# Mutating a nanobody against the toxin RelE

The target is RelE, an addiction module toxin from the TACK group of archaea. The site spans strands, neighboring loops and part of a helix.

Target sequence: MSYRLETTRKFEKGFRKLASDLKRRVDKEVRLLETQPYSGKRLRGEFEGSFSLRLGDYRVIYWVDEFAKRIILLTVAHRRRVYE

Starting nanobody: QVQLQESGGGLVQAGGSLRLSCAASGSNFIILKMGWYRQAPGKEREFVAGILYDGRATYADSVKGRFTISRDNAKNTVYLQMNSLKPEDTAVYYCAVRVIDYDSSAGQFEGIYRYWGQGTQVTVSS

The two are predicted to dock like this:
């Protein structure tokens, strides 16, 4: 079963700031979530229920809406800032 | 924007029970997690219990076996059943929700945010 990707304004702002090669890699990796929604690292504590994808020093935070079969891309940022 | 309405606090004797409720209202959001934190005078706010969108619950060690969190998905309401209360449970209890906000005028999600209730006092006398 395939999940629909949706973005947030916060994710889009972070995405626009990325270098061109990183934009292409992020795009490729998030599209894999359409068929592998749980492949990211499961977050704990305050952010429990969300997941992160690692792309070098960057992280994509996302949430899986199992009921609506969609993935909401919440933010993308450098690992030092993404959990702030 | 989400608004939180807490209820159910009060004064109770040790060994007694209370049930807290927190209703999330407003429009244009998806609730990811709801939960309860508490803060006693002179102490840091601490996690008590949380329940995810899918119903998975987690508890602080100090309340396991005594407190039960549950939710009513249709009402966006979370409940905390507190049994076998002890004086050390005395605190202001805060409802918290983590949501994804949606901007209906733009047809787009904003991002993920956390909102806090005003708090409700729970006092357990010996």
């Amino acid at each position: 079963m395939s999940y629909r990707l949706e973005t947030t304004r916060k994710f889009e702002k972070g995405f626009r700031k990325l270098a061109s090669d990183l934009k292409r890699r992020v795009d490729k990796e998030v599209r894999l979530l359409e068929t592998q929604p749980y492949s990211g690292k499961r977050l704990r504590g305050e952010f429990e229920g969300s997941f992160s994808l690692r792309l070098g020093d960057y992280r994509v935070i996302y949430w899986v809406d199992e009921f609506a079969k969609r993935i909401i891309l919440l933010t993308v940022a450098h690992r030092r800032r993404v959990y702030e | 924007q989400v608004q939180l309405q807490e209820s159910g606090g009060g004064l109770v004797q040790a060994g007694g029970s209370l049930r807290l409720s927190c209703a999330a209202s407003g429009s244009n959001f998806i609730i990811l997690k709801m939960g309860w934190y508490r803060q006693a005078p002179g102490k840091e706010r601490e996690f008590v219990a949380g329940i995810l969108y899918d119903g998975r619950a987690t508890y602080a060690d100090s309340v396991k076996g005594r407190f039960t969190i549950s939710r009513d998905n249709a009402k966006n309401t979370v409940y905390l059943q507190m049994n076998s209360l002890k004086p050390e449970d005395t605190a202001v209890y805060y409802c918290a929700v983590r949501v994804i906000d949606y901007d209906s005028s733009a047809g787009q999600f904003e991002g993920i945010y956390r909102y806090w209730g005003q708090g409700t006092q729970v006092t357990v006398s010996s």

All structures and binding effects described here are computed, and none is measured. Numbering runs sequentially along each chain, not by an antibody scheme. Each mutant is built from and compared with the working design, the best so far, initially the starting nanobody. Mutations are always in the nanobody's binding loops, CDR1 to CDR3.

## D103L and I112L

Q: In CDR3, Asp103 forms a salt bridge with target Arg9, and Ile112 rests against target Leu74. What if both become leucine?

A: Predicted affinity is about the same, and the working design stays. Leu103 only grazes Arg9, while Leu112 reaches target Phe47 as well as Leu74. The bridge may be dispensable, or the added packing may offset its loss.

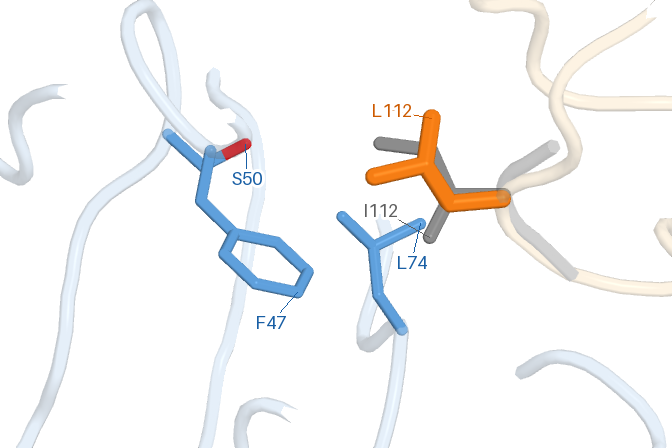
I112L is shown near target Phe47 and Leu74, with the old side chain gray, the new one orange and target residues blue. The close-ups each come from a single predicted structure, whose polar contacts are dashed; a bond that most other predictions lack is treated as absent in the text.

## L32V and L52Y

Q: CDR1's Leu32 touches target Trp63, and CDR2's Leu52 lies against target Glu48 and Gly49. How do valine and tyrosine compare?

A: The calculation shows no clear preference, so neither is kept. Val32 still meets Trp63, while Tyr52 touches only Glu48. Binder Lys33 and Arg98 lose hydrogen bonds to the target backbone, apparently at little net cost.

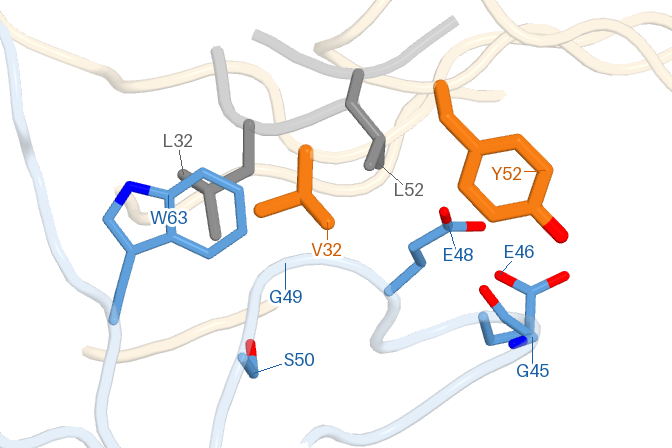
L52Y and L32V appear with target Glu48, Gly49 and Trp63.

## R98T and D103G

Q: CDR3's Arg98 bonds to target Glu46 through both side chain and backbone and leans on target Phe47; Asp103 pairs with target Arg9. What do threonine and glycine do?

A: Predicted binding is far weaker, and the mutant is dropped. No reliable pose emerges, but removing charge pairs on separate parts of the site is a plausible cause.

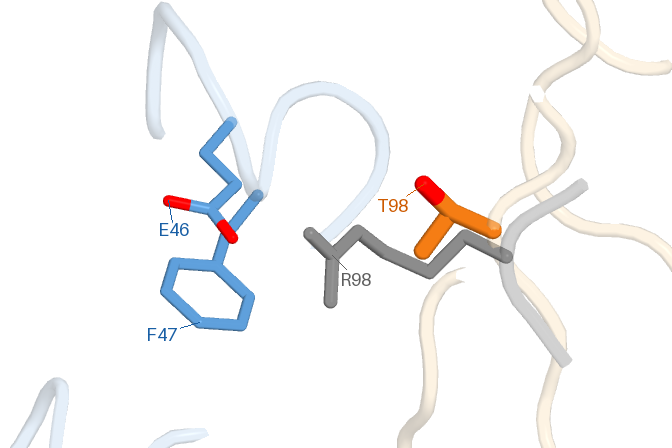
R98T is drawn beside target Glu46 and Phe47.

## R56K and D103Y

Q: CDR2's Arg56 sits near the similarly charged target Arg42, while Asp103 attracts target Arg9. What happens with lysine and tyrosine?

A: The pair is strongly disfavored by the calculation and discarded. Its placement is uncertain, so contacts cannot explain why. Losing the Arg9 bridge seems an incomplete reason, since the earlier Leu103 mutant tolerates that.

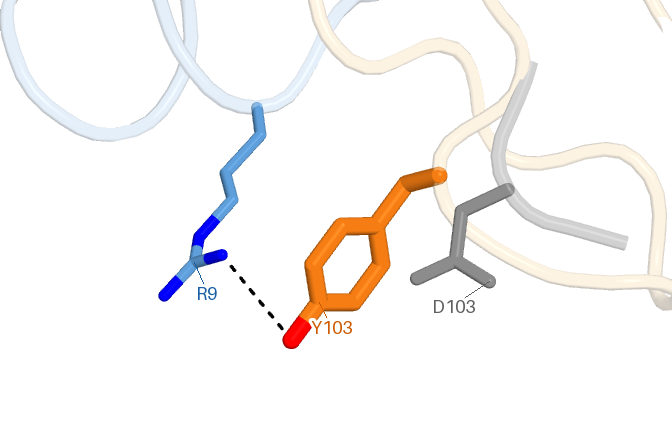
D103Y is shown with target Arg9.

## L52Y, Y53H, F109D and I112V

Q: CDR3's Phe109 nestles against target Thr8, Arg70 and Ile72, its backbone bonded to target Arg9. Leu52 meets target Glu48 and Gly49, Ile112 meets target Leu74, and CDR2's Tyr53 has no steady partner. What if all four change?

A: This mutant is much less likely to bind, by the model, and is set aside without a dependable pose. Putting charged aspartate on a partly nonpolar patch is a likely cost, though it is not tested alone.

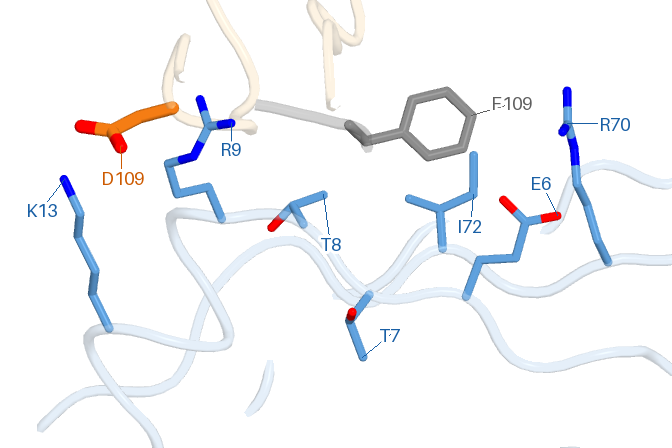
F109D is laid onto the earlier design's pose near target Thr8, Arg70 and Ile72.

## L32N, Y53L, I100L and F109S

Q: CDR3's Ile100 covers target Trp63, Ile72 and Leu74. Leu32 shares Trp63, Phe109 shares Ile72, and Tyr53 makes no lasting contact. How does replacing them fare?

A: It is predicted to impair binding greatly, and nothing is retained. The new contacts are unknown, but small polar residues at 32 and 109 probably cover the target's hydrophobic strands poorly.

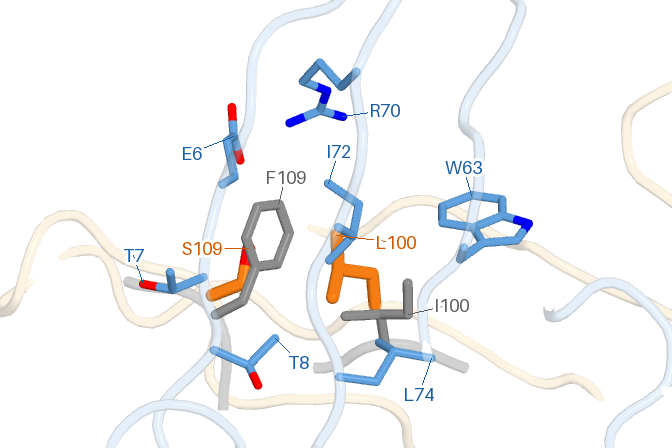
F109S and I100L appear with target Thr8, Trp63, Ile72 and Leu74.

## R56K and D103E

Q: Arg56 neighbors target Arg42, and Asp103 bridges to target Arg9. What if both change shape but keep their charges?

A: Predicted affinity is much lower, so the working design stands. There is no trustworthy structure to interpret. Both mutants carrying R56K fare badly, which casts suspicion on lysine, but both also alter position 103.

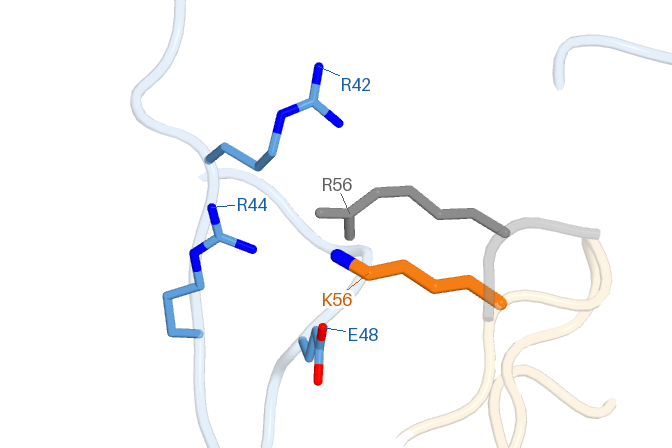
R56K is drawn with target Arg42, Arg44 and Glu48.

## L32I and R114D

Q: Leu32 contacts target Trp63, and CDR3's Arg114 forms a salt bridge with target Glu46. What follows from isoleucine and a charge reversal?

A: Predicted binding hardly changes, and neither mutation is adopted. Ile32 keeps the Trp63 contact, while Asp114 puts negative charge near Glu46. A new hydrogen bond from binder Lys33 to the Glu46 backbone may compensate.

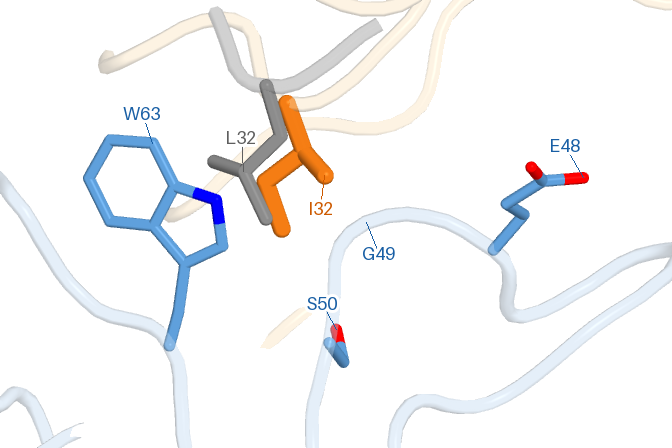
L32I is shown near target Gly49 and Trp63.

## L32S, R56S, I100M and F109L

Q: Leu32 and Ile100 touch target Trp63, Phe109 touches target Thr8, Arg70 and Ile72, and Arg56 lies near target Arg42. What do these replacements bring?

A: The calculation heavily disfavors them, and they are dropped. With the pose unresolved, one can only infer that losing nonpolar bulk at 32 and the ring at 109 outweighs any relief of repulsion at 56.

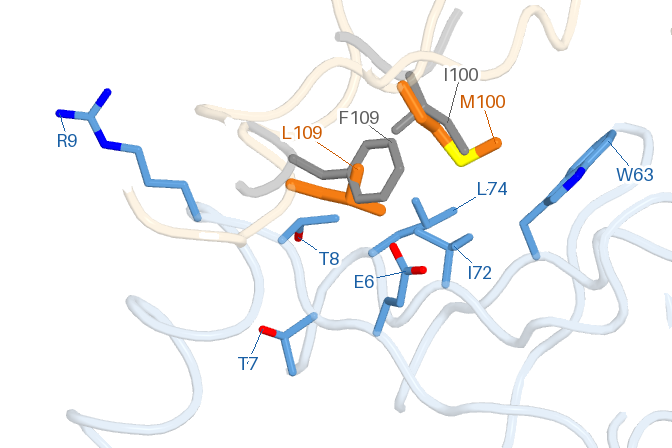
F109L and I100M appear beside target Thr8, Trp63, Ile72 and Leu74.

## L52T, Y53R, R56M and F109H

Q: Leu52 meets target Glu48 and Gly49, Tyr53 lacks a steady contact, Arg56 neighbors target Arg42, and Phe109 covers target Thr8, Arg70 and Ile72. How does this set of mutations do?

A: Predicted binding is weaker, and the mutant is not kept. Thr52 and Met56 touch Glu48, and Arg53 reaches target Trp63. His109 retains Thr8 and Ile72 and hydrogen-bonds to target Glu6. Lost packing against Gly49 and Arg70 may outweigh the gains.

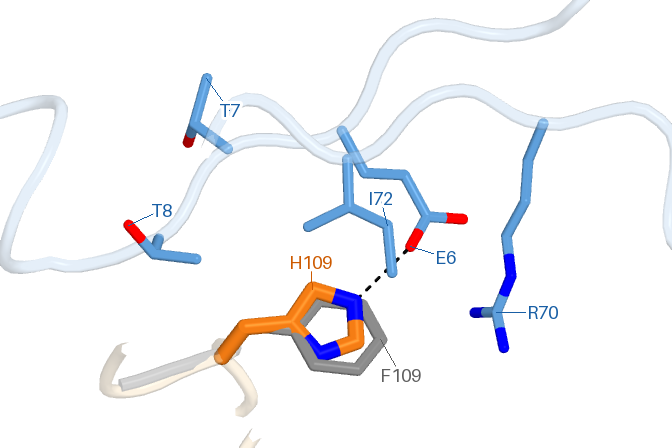
F109H is drawn with target Glu6, Thr8, Arg70 and Ile72.

## Y53L, R98K, D103S and Q108Y

Q: CDR3's Gln108 lies along target Arg9 and hydrogen-bonds to target Glu12. Arg98 pairs with target Glu46, Asp103 pairs with Arg9, and Tyr53 is unengaged. What if all are replaced?

A: Predicted affinity is far lower, and the set is discarded. The model settles on no clear pose; disturbing several polar interactions together may be responsible.

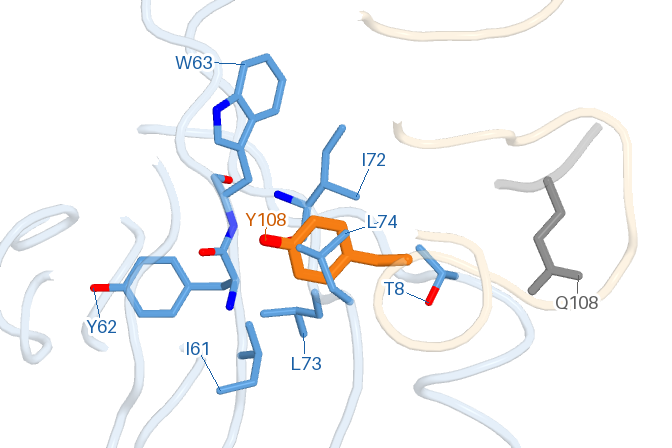
Q108Y is overlaid on the earlier design's pose, with target Thr8, Trp63, Ile72 and Leu74.

## D103L and G111N

Q: Asp103 pairs with target Arg9, and CDR3's Gly111 just brushes target Thr8 and Lys10. How do leucine and asparagine fare?

A: They are predicted to impair binding severely and are left behind. No firm pose is available. Because D103L is tolerated alongside I112L, Asn111 is the likelier culprit, perhaps fitting poorly where the backbones meet.

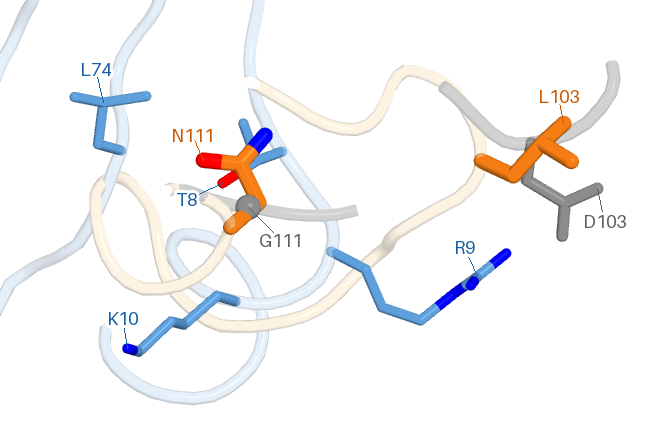
D103L and G111N are placed on the earlier design's pose near target Thr8, Arg9 and Lys10.

## L32V and F109Y

Q: Leu32 rests on target Trp63, and Phe109 on target Thr8, Arg70 and Ile72. What comes of shortening the first and adding a hydroxyl to the second?

A: Predicted binding is much stronger, and this becomes the working design. Tyr109 keeps the Thr8 and Ile72 packing and the backbone bond to target Arg9, and now hydrogen-bonds to Arg70. Val32 touches target Gly49 as well as Trp63, and binder Tyr53 meets target Phe67. Tyrosine plausibly suits a nonpolar patch with a polar rim. L32V brings no gain alongside L52Y, but neither mutation is tested alone.

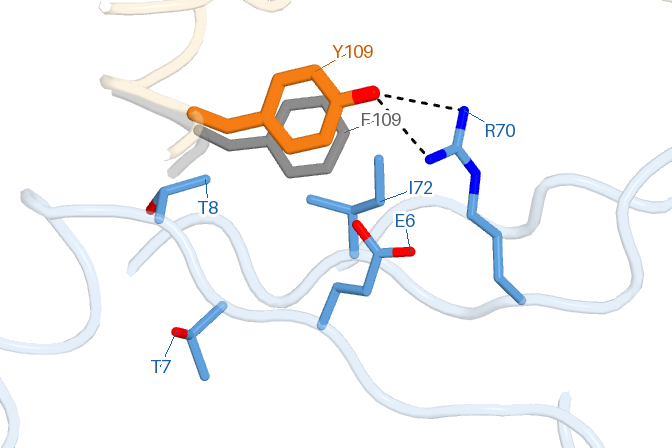
F109Y is shown among target Thr8, Arg70 and Ile72.

## I112L and R114D

Q: Ile112 touches target Leu74, and Arg114 bridges to target Glu46. What happens when leucine and aspartate come together in the new working design?

A: By the model, the mutant is far less likely to bind, and it is dropped. Leu112 adds target Phe47, but Asp114 has no stable partner. Binder Val32, Lys33 and Arg98 lose contacts with target Gly49, Gly45 and Phe47, respectively. Each mutation appears in an earlier neutral mutant, so the combination or the new background may loosen the hold on this loop.

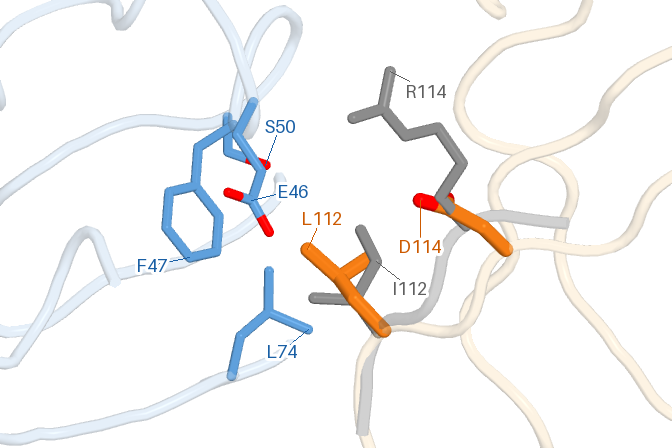
I112L and R114D appear with target Glu46, Phe47 and Leu74.

## D54N, D101L, E110D and G111S

Q: CDR3's Glu110 bridges to target Arg9 and pairs backbones with target Lys10, which Gly111 skims. Asp54 in CDR2 and Asp101 in CDR3 have no regular partners. What does changing them do?

A: It is predicted to improve binding, and all four mutations are carried forward. Asp110 keeps those interactions and adds a backbone hydrogen bond to Arg9, while Ser111 settles against Lys10. Asn54 and Leu101 remain unengaged. Closer backbone pairing may help, although reduced negative charge could also contribute.

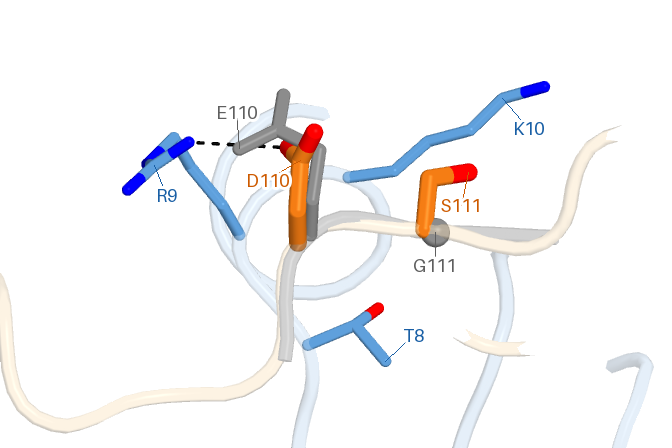
E110D and G111S are drawn beside target Thr8, Arg9 and Lys10.

## I31A and R114S

Q: CDR1's Ile31 has no consistent target contact, while Arg114 pairs with target Glu46. What if both shrink?

A: Predicted affinity is higher, and both mutations are kept. Ala31 still lacks a partner, and Ser114 scarcely reaches Glu46. The contacts do not explain the gain, though it suggests this salt bridge is unnecessary.

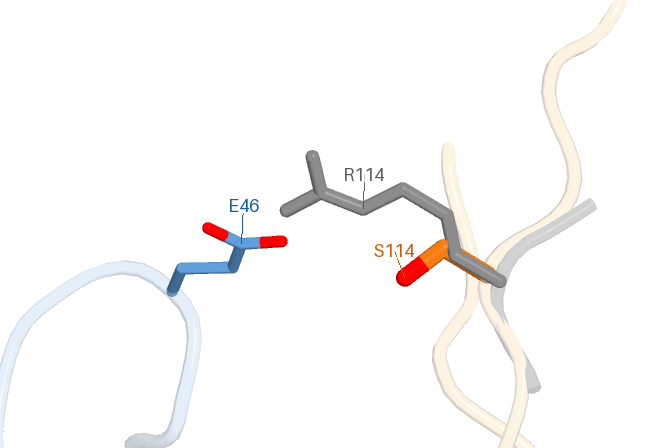
R114S is shown with target Glu46.

## What this target wants from a binder

The best design overall carries I31A, L32V, D54N, D101L, F109Y, E110D, G111S and R114S. Its predicted binding is far stronger than the starting nanobody's, and its interface is confidently modelled.

Final sequence: QVQLQESGGGLVQAGGSLRLSCAASGSNFIAVKMGWYRQAPGKEREFVAGILYNGRATYADSVKGRFTISRDNAKNTVYLQMNSLKPEDTAVYYCAVRVILYDSSAGQYDSIYSYWGQGTQVTVSS

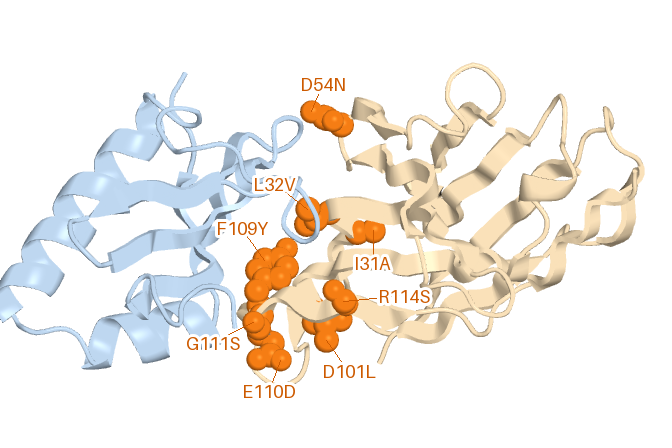
The whole final complex shows the target in pale blue, the binder in pale orange and side chains that differ from the start as orange spheres.

The predictions favor nonpolar cover for the target's strands: binder Ile30, Val32, Tyr53 and Ile100 against target Trp63, and binder Ile100 and Ile112 against target Leu74. At binder position 109, they favor tyrosine, whose ring packs while its hydroxyl can bond to target Arg70. Beside it, compact Asp110 and Ser111 accompany backbone pairing with target Arg9 and Lys10.

Around this core, the favored design keeps polar partners: binder Arg98 with target Glu46, binder Lys33 with target Glu48, binder Asp103 with target Arg9, and binder Gln108 with target Glu12. A small neutral residue suffices at binder position 114.

The predictions disfavor mutants that remove the binder's aromatic ring at 109, replace its Arg56, Arg98 or Ile100, put asparagine at 111, or combine Leu112 with Asp114. Every mutant carries several mutations, so these lessons are firmer for combinations than for single residues.